Minibinder design against a 4Fe-4S dicluster domain-containing protein

The target was a 4Fe-4S dicluster domain-containing protein from Comamonadaceae.

Target sequence: MPDHLSKRTAVLPVIARNLCTGCGWCVAACPDHLLVLEVDGQRRKAAELPRPELCPGCGKCLPVCNFRAIRLVKRSAQVPAGGP

Starting binder: SNFNYFLGASSKEVRRFLLIAKDHAENFHLWLKENGVKSRREKRRKLRMMLRSMGKVMAREFVREMKRRFGLTVKEAKDIMKMVFEEVVLQ

The two are predicted to dock like this:
Amino acid sequence: MPDHLSKRTAVLPVIARNLCTGCGWCVAACPDHLLVLEVDGQRRKAAELPRPELCPGCGKCLPVCNFRAIRLVKRSAQVPAGGP
Amino acid sequence: SNFNYFLGASSKEVRRFLLIAKDHAENFHLWLKENGVKSRREKRRKLRMMLRSMGKVMAREFVREMKRRFGLTVKEAKDIMKMVFEEVVLQ
């Protein structure tokens, strides 16, 4: 059975903004440079993943977060590039 | 305050680091307020958690940049960060 959605791990990091202190350790730890600090809410910075489709789901951002703001969640099936 | 004293007494490079540290400390202070952290003991505990990984990340990723950009060793940078965060958060 072809699996057009089997390109990366089955999970993505999701940041709970209210738990994130904005320290930037996860941004520094991301080998693909996909995490950023963005201003929101009360104009404080917090980590975001603006392009989750580019993330391989490696999980390297988790162990550097001392506030447990990052969880790995199962990603939905990706739409294949060729179809429908 | 200690921040203002060191800001006036430090080199241009260290002043730049102090201002960066102050910005991060103010961001963390806002996080504490948003999360309802009010007691000094609880603020100190959260601050310790925030700073715990700093030495590892700095030593692995930023040793050359810390020395080149700011003229600081990792230990000096950690001491400055701790001082600035404590002053902003624990007053």

All structures and effects on binding were computed predictions, not measurements.

Step 1. In the variant with M to R at position 54, predicted recognition of the target was far better than in the starting design. Binder M54, in a loop, had packed on target W25, whereas R54 lay against target V64 and N66. The binder shifted: V57 left W25, S53 moved onto it, M58 reached target A28, and the R52 backbone hydrogen-bonded to N66. Arginine's long stem and polar tip may suit this partly polar patch. The variant became the reference.

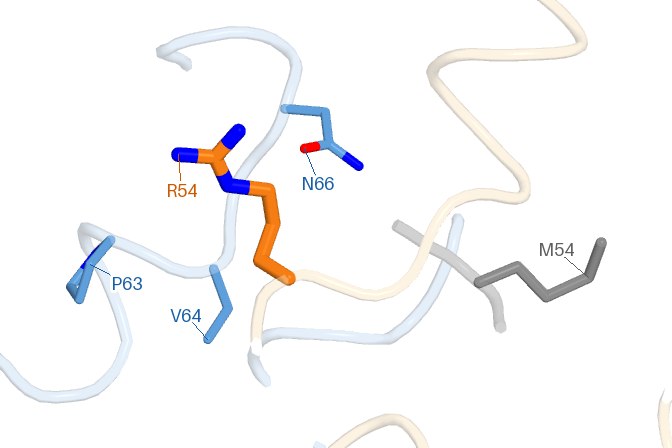
M to R at position 54, with the old binder overlaid on the new pose, the old side chain gray, the new one orange and target P63, V64 and N66 blue. The close-ups each come from a single predicted structure, whose polar contacts are dashed; some don't hold up in repeat predictions, and the text doesn't count them.

Step 2. With S to V at position 53 in place, the binder was predicted to underperform the reference. Serine had touched target W25, and valine added C23 and N66. However, the binder moved, losing the backbone hydrogen bonds from its M49 and R52 to N66 and from its M50 to W25. In this setting, the added packing apparently did not repay those losses.

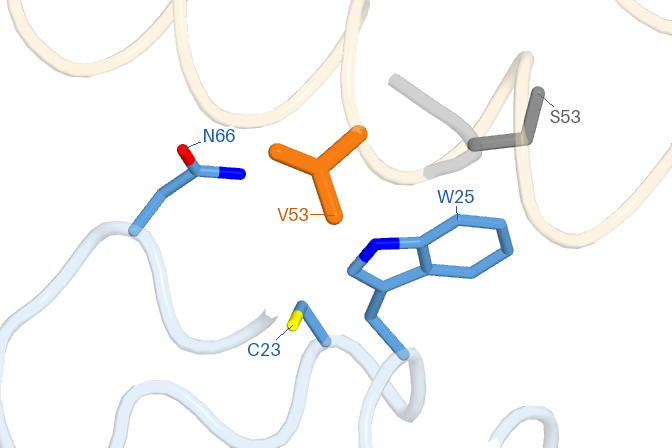
S to V at position 53 near target C23, W25 and N66, with the old binder overlaid on the new pose.

Step 3. N to L at position 27 probably left the binder holding the target far less tightly. Binder N27, on helix 2, had hydrogen-bonded to the backbone of target T21 and K45 while packing on R44 and K45. Leucine is similar in size but its side chain cannot hydrogen-bond, which may explain why the variant could not be placed reliably.

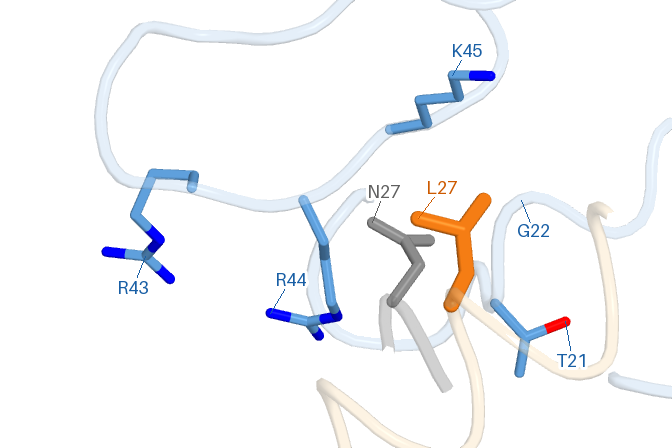
N to L at position 27, beside target T21, R44 and K45.

Step 4. In the variant with L to E at position 51, computed recognition was far poorer, and no dependable complex emerged. Binder L51, on helix 3, had only grazed target W25, so the contacts did not explain the drop. The leucine may instead support the binder's own fold.

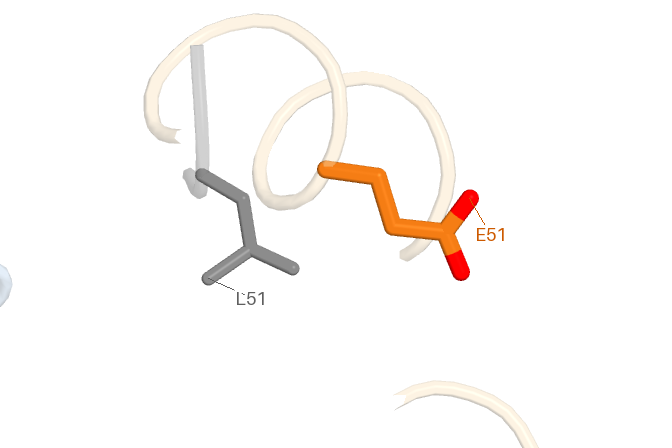
L to E at position 51, with no target residue near enough to draw.

Step 5. With W to T at position 31, the modelled binder fell far short of the reference, and its placement became uncertain. Binder W31 had packed on target T21, R44 and F67 and hydrogen-bonded to the backbone of N18 and C20. Threonine is presumably too small to span that surface.

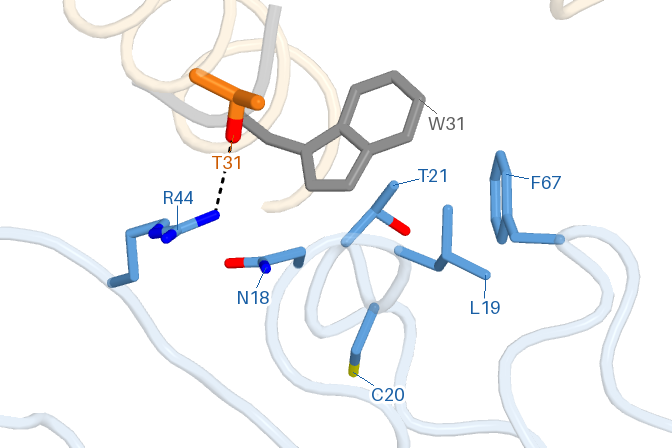
W to T at position 31, among target N18, C20, T21, R44 and F67.

Step 6. E to I at position 34 was predicted to loosen binding greatly, leaving no trustworthy pose. Binder E34 had both packed on target R44 and formed a salt bridge with it. Isoleucine could offer packing but no negative charge, a likely reason for the loss.

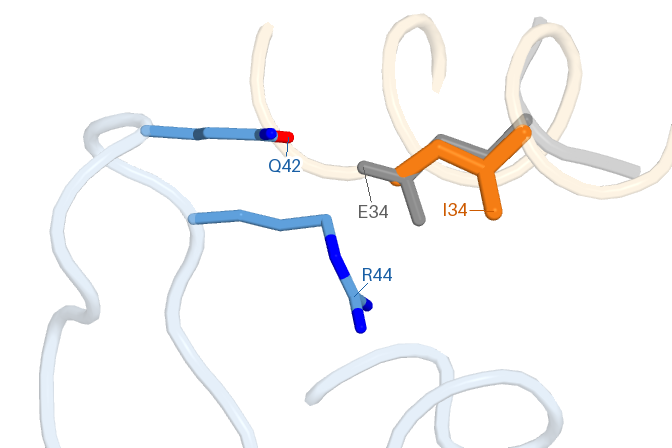
E to I at position 34, near target Q42 and R44.

Step 7. In the variant with F to Y at position 3, E to D at position 34 and M to S at position 49, predicted recognition was far poorer, with no settled pose. Binder F3 had made no lasting target contact. D34 kept the charge but shortened the reach toward target R44, and S49 removed most of a side chain that had packed on target F67. Either could have mattered, but neither was isolated.

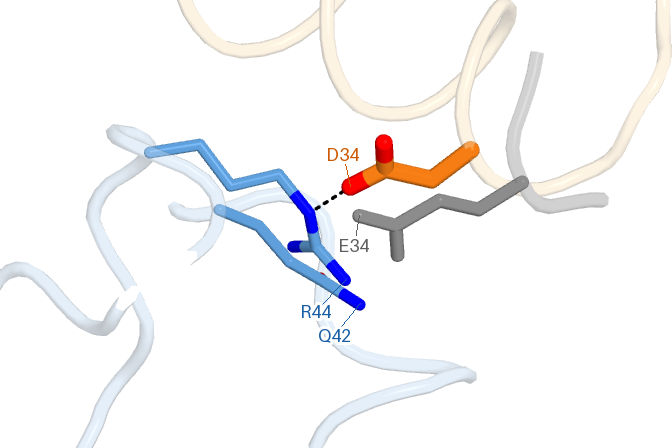
E to D at position 34, near target Q42 and R44.

Step 8. With L to Q at position 51, the binder was computed to do worse than the reference. Glutamine skimmed target W25 just as leucine had, so the contacts again gave no explanation. The penalty was smaller than with glutamate, consistent with a position that dislikes polarity and tolerates charge even less.

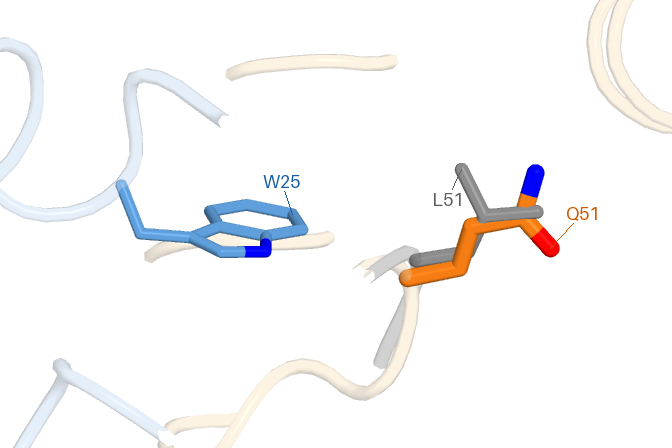
L to Q at position 51, near target W25.

Step 9. E to Y at position 34 probably made binding much weaker, and the binder found no convincing position on the target. Tyrosine can stack against arginine, but it cannot replace the salt bridge to target R44. As with isoleucine, the missing charge was a plausible cause.

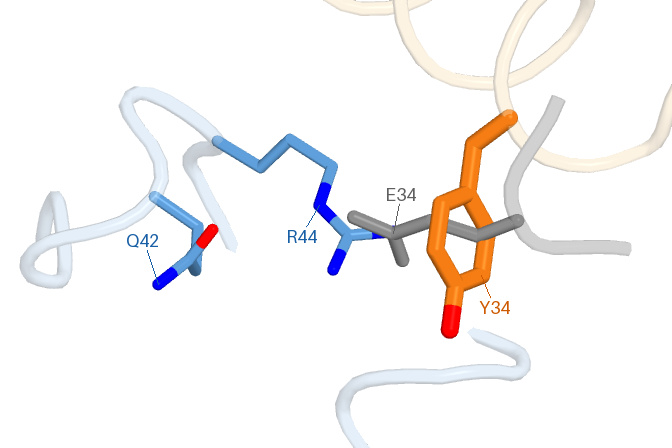
E to Y at position 34, near target Q42 and R44.

Step 10. In the variant with F to M at position 28, L to Y at position 30 and R to Y at position 52, modelled recognition was far poorer. Binder F28 had packed on target T21 and L30 on target R44, while the R52 backbone had hydrogen-bonded to W25 and N66. Without a reliable structure or single mutations, the cause remained open.

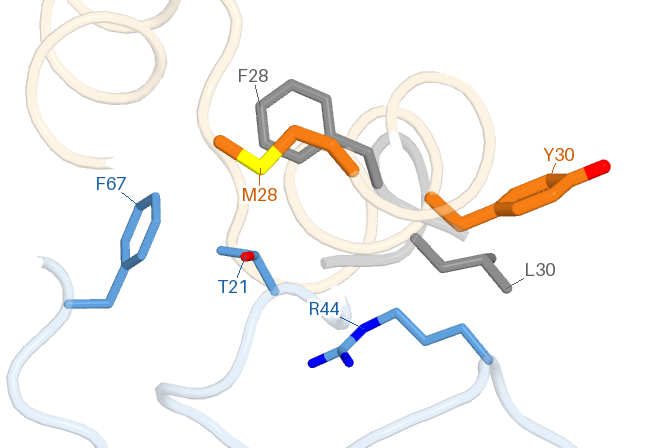
F to M at position 28 and L to Y at position 30, near target T21, R44 and F67.

Step 11. With N to S at position 2, the binder roughly matched the reference in predicted binding. Neither residue kept steady contact with the target from this spot on helix 1, so exchanging small polar side chains presumably mattered little. The mutation was not carried forward.

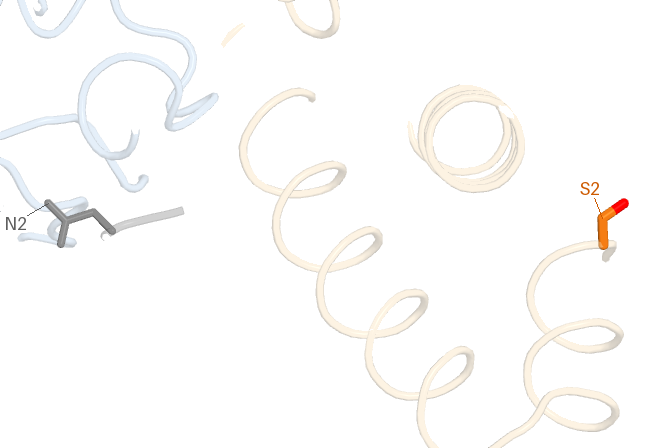
N to S at position 2, with the old binder overlaid on the new pose and no target residue near enough to draw.

Step 12. Together, E to H at position 34, R to Y at position 54 and M to L at position 58 probably left binding far weaker, and the pose was unresolved. The salt bridge to target R44 was given up, along with the arginine that lay on V64 and N66. Binder M58, on helix 4, had fitted against target W25, A28, A29 and V64, which branched leucine might follow less easily. Their separate effects were unknown.

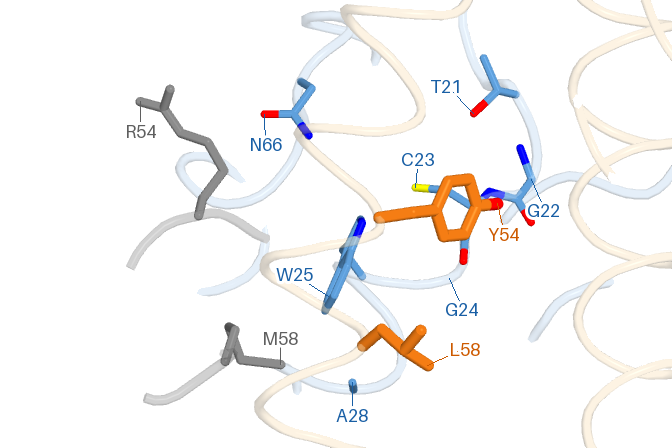
R to Y at position 54 and M to L at position 58, overlaid on the reference pose near target C23, W25, A28 and N66.

Step 13. In the variant with H to Y at position 24, N to H at position 35 and L to K at position 51, computed recognition was far poorer. Binder Y24 packed on target C23 and L37, where histidine had made only glancing contacts. H35 kept the hydrogen bond to the target N18 backbone, and K51 still just brushed W25. Binder R54 gained target P63, but M50 lost T21, and M58 lost W25 and A28. Those losses or another polar residue at 51 could have been responsible.

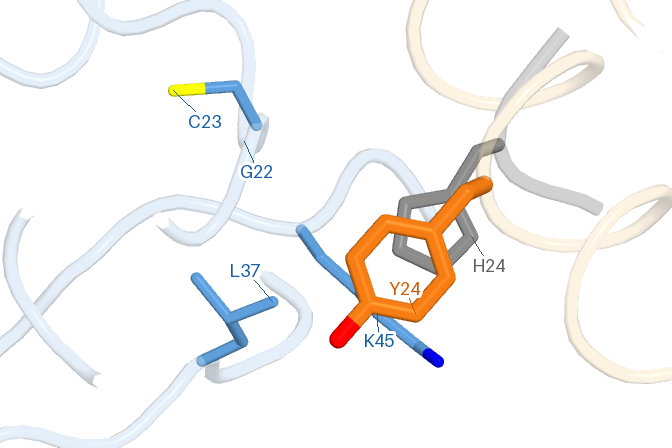
H to Y at position 24, near target G22, C23, L37 and K45.

Step 14. With M to L at position 49, M to Q at position 50 and S to V at position 53, the binder was predicted to outperform the reference. L49 kept the packing on target F67 and the backbone hydrogen bond to N66. Q50 stayed on F67 and hydrogen-bonded to target T21, though methionine's contacts with C23 and W25 were gone. V53 packed on W25, and binder W31 lost its bond to the target C20 backbone. Glutamine's amide may suit the polar threonine, but only the combination could be credited, especially as V53 alone had scored worse. All three mutations entered the new reference.

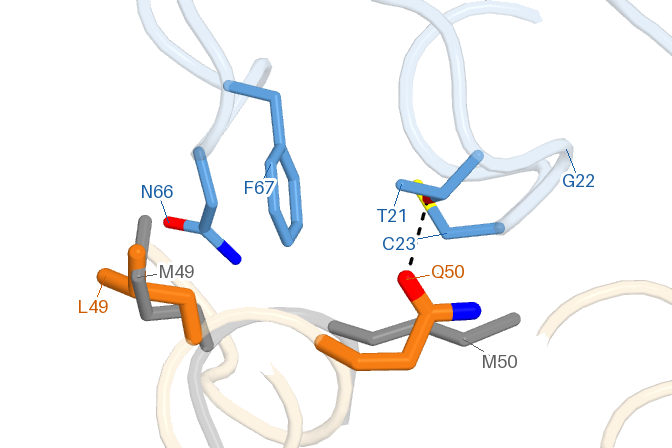
M to Q at position 50 and M to L at position 49, near target T21, C23, N66 and F67.

Step 15. L to M at position 49, Q to F at position 50 and M to K at position 58 probably weakened binding a great deal. M49 made the same contacts as leucine. F50 packed on target T21, C23 and F67 but lacked the hydrogen bond to T21. K58 touched only V64, leaving W25 and A29. Binder W31 regained its bond to target C20, while R54 lost V64. The missing T21 bond and a charge on a nonpolar patch were both plausible costs.

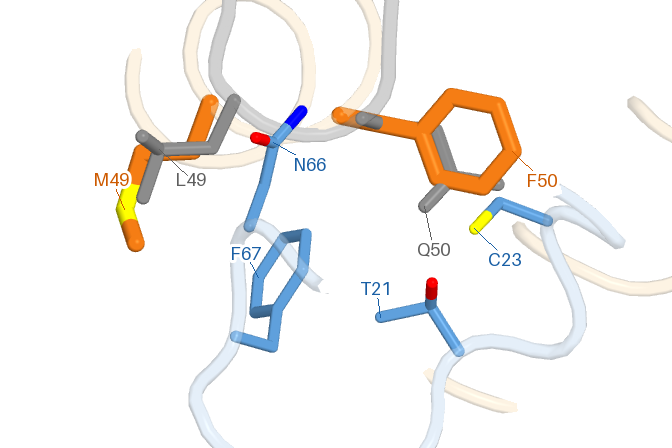
Q to F at position 50 and L to M at position 49, near target T21, C23, N66 and F67.

Step 16. In the variant with L to I at position 49, R to W at position 54 and M to L at position 58, predicted recognition was far poorer, with no credible pose. Binder L49 had rested on target F67, and R54 had hydrogen-bonded to the target P63 backbone besides packing on V64 and N66. As in step 12, an aromatic at 54 accompanied leucine at 58, so their effects could not be separated.

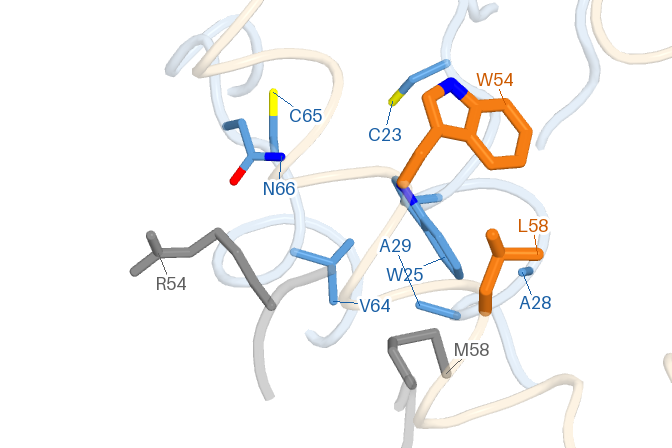
R to W at position 54 and M to L at position 58, overlaid on the reference pose near target W25, A29, V64 and N66.

Step 17. With L to F at positions 30 and 49 and R to A at position 52, the modelled binder greatly underperformed the reference and could not be positioned with confidence. The larger rings may have crowded target R44 and F67, where the leucines had packed. Binder R52 had bonded to target N66 through its backbone, which alanine retains, so that contact implied no obvious penalty. No single mutation could be blamed.

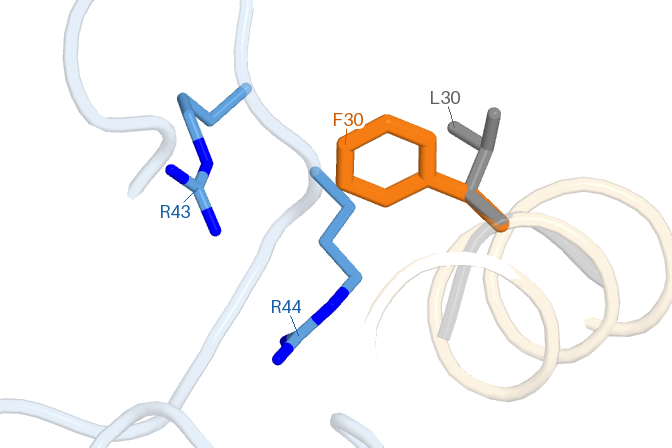
L to F at position 30, overlaid on the reference pose near target R43 and R44.

The best design came from step 14 and carried L49, Q50, V53 and R54. Its interface was modelled with confidence, and its predicted binding was far better than that of the starting design.

Final binder: SNFNYFLGASSKEVRRFLLIAKDHAENFHLWLKENGVKSRREKRRKLRLQLRVRGKVMAREFVREMKRRFGLTVKEAKDIMKMVFEEVVLQ

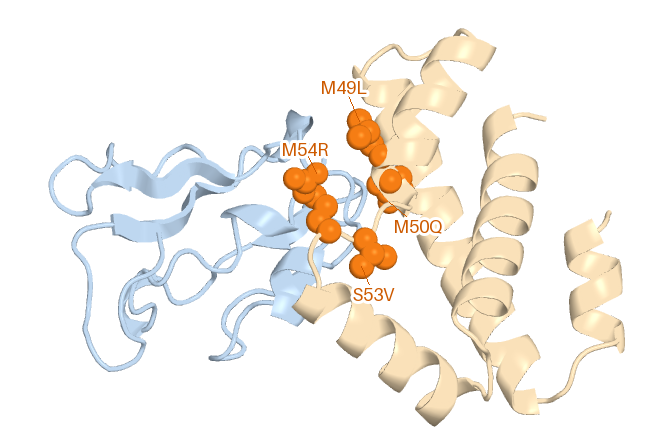
The whole final complex, with the target pale blue, the binder pale orange and side chains that differ from the start as orange spheres.

The predictions favored keeping binder helix 2 as it was. Single mutations pointed to a hydrogen-bonding amide at 27 for the target T21 and K45 backbone, a large aromatic at 31 against T21, R44 and F67, and glutamate at 34 for R44. Binder D23 also paired with target K45, F28 and L30 supplied nonpolar packing, and N35 bonded to the N18 backbone, although these were never varied alone.

Further along the binder, the clearest predicted gain came from arginine at 54, beside target P63, V64 and N66. L49, Q50 and V53 were favored as a set, facing target F67, T21 and W25, with binder M58 and F62 also covering W25. The predictions argued against polar or charged residues at 51, against removing the hydrogen bonds, bulk or charge at 27, 31 and 34 respectively, and against introducing V53 on its own.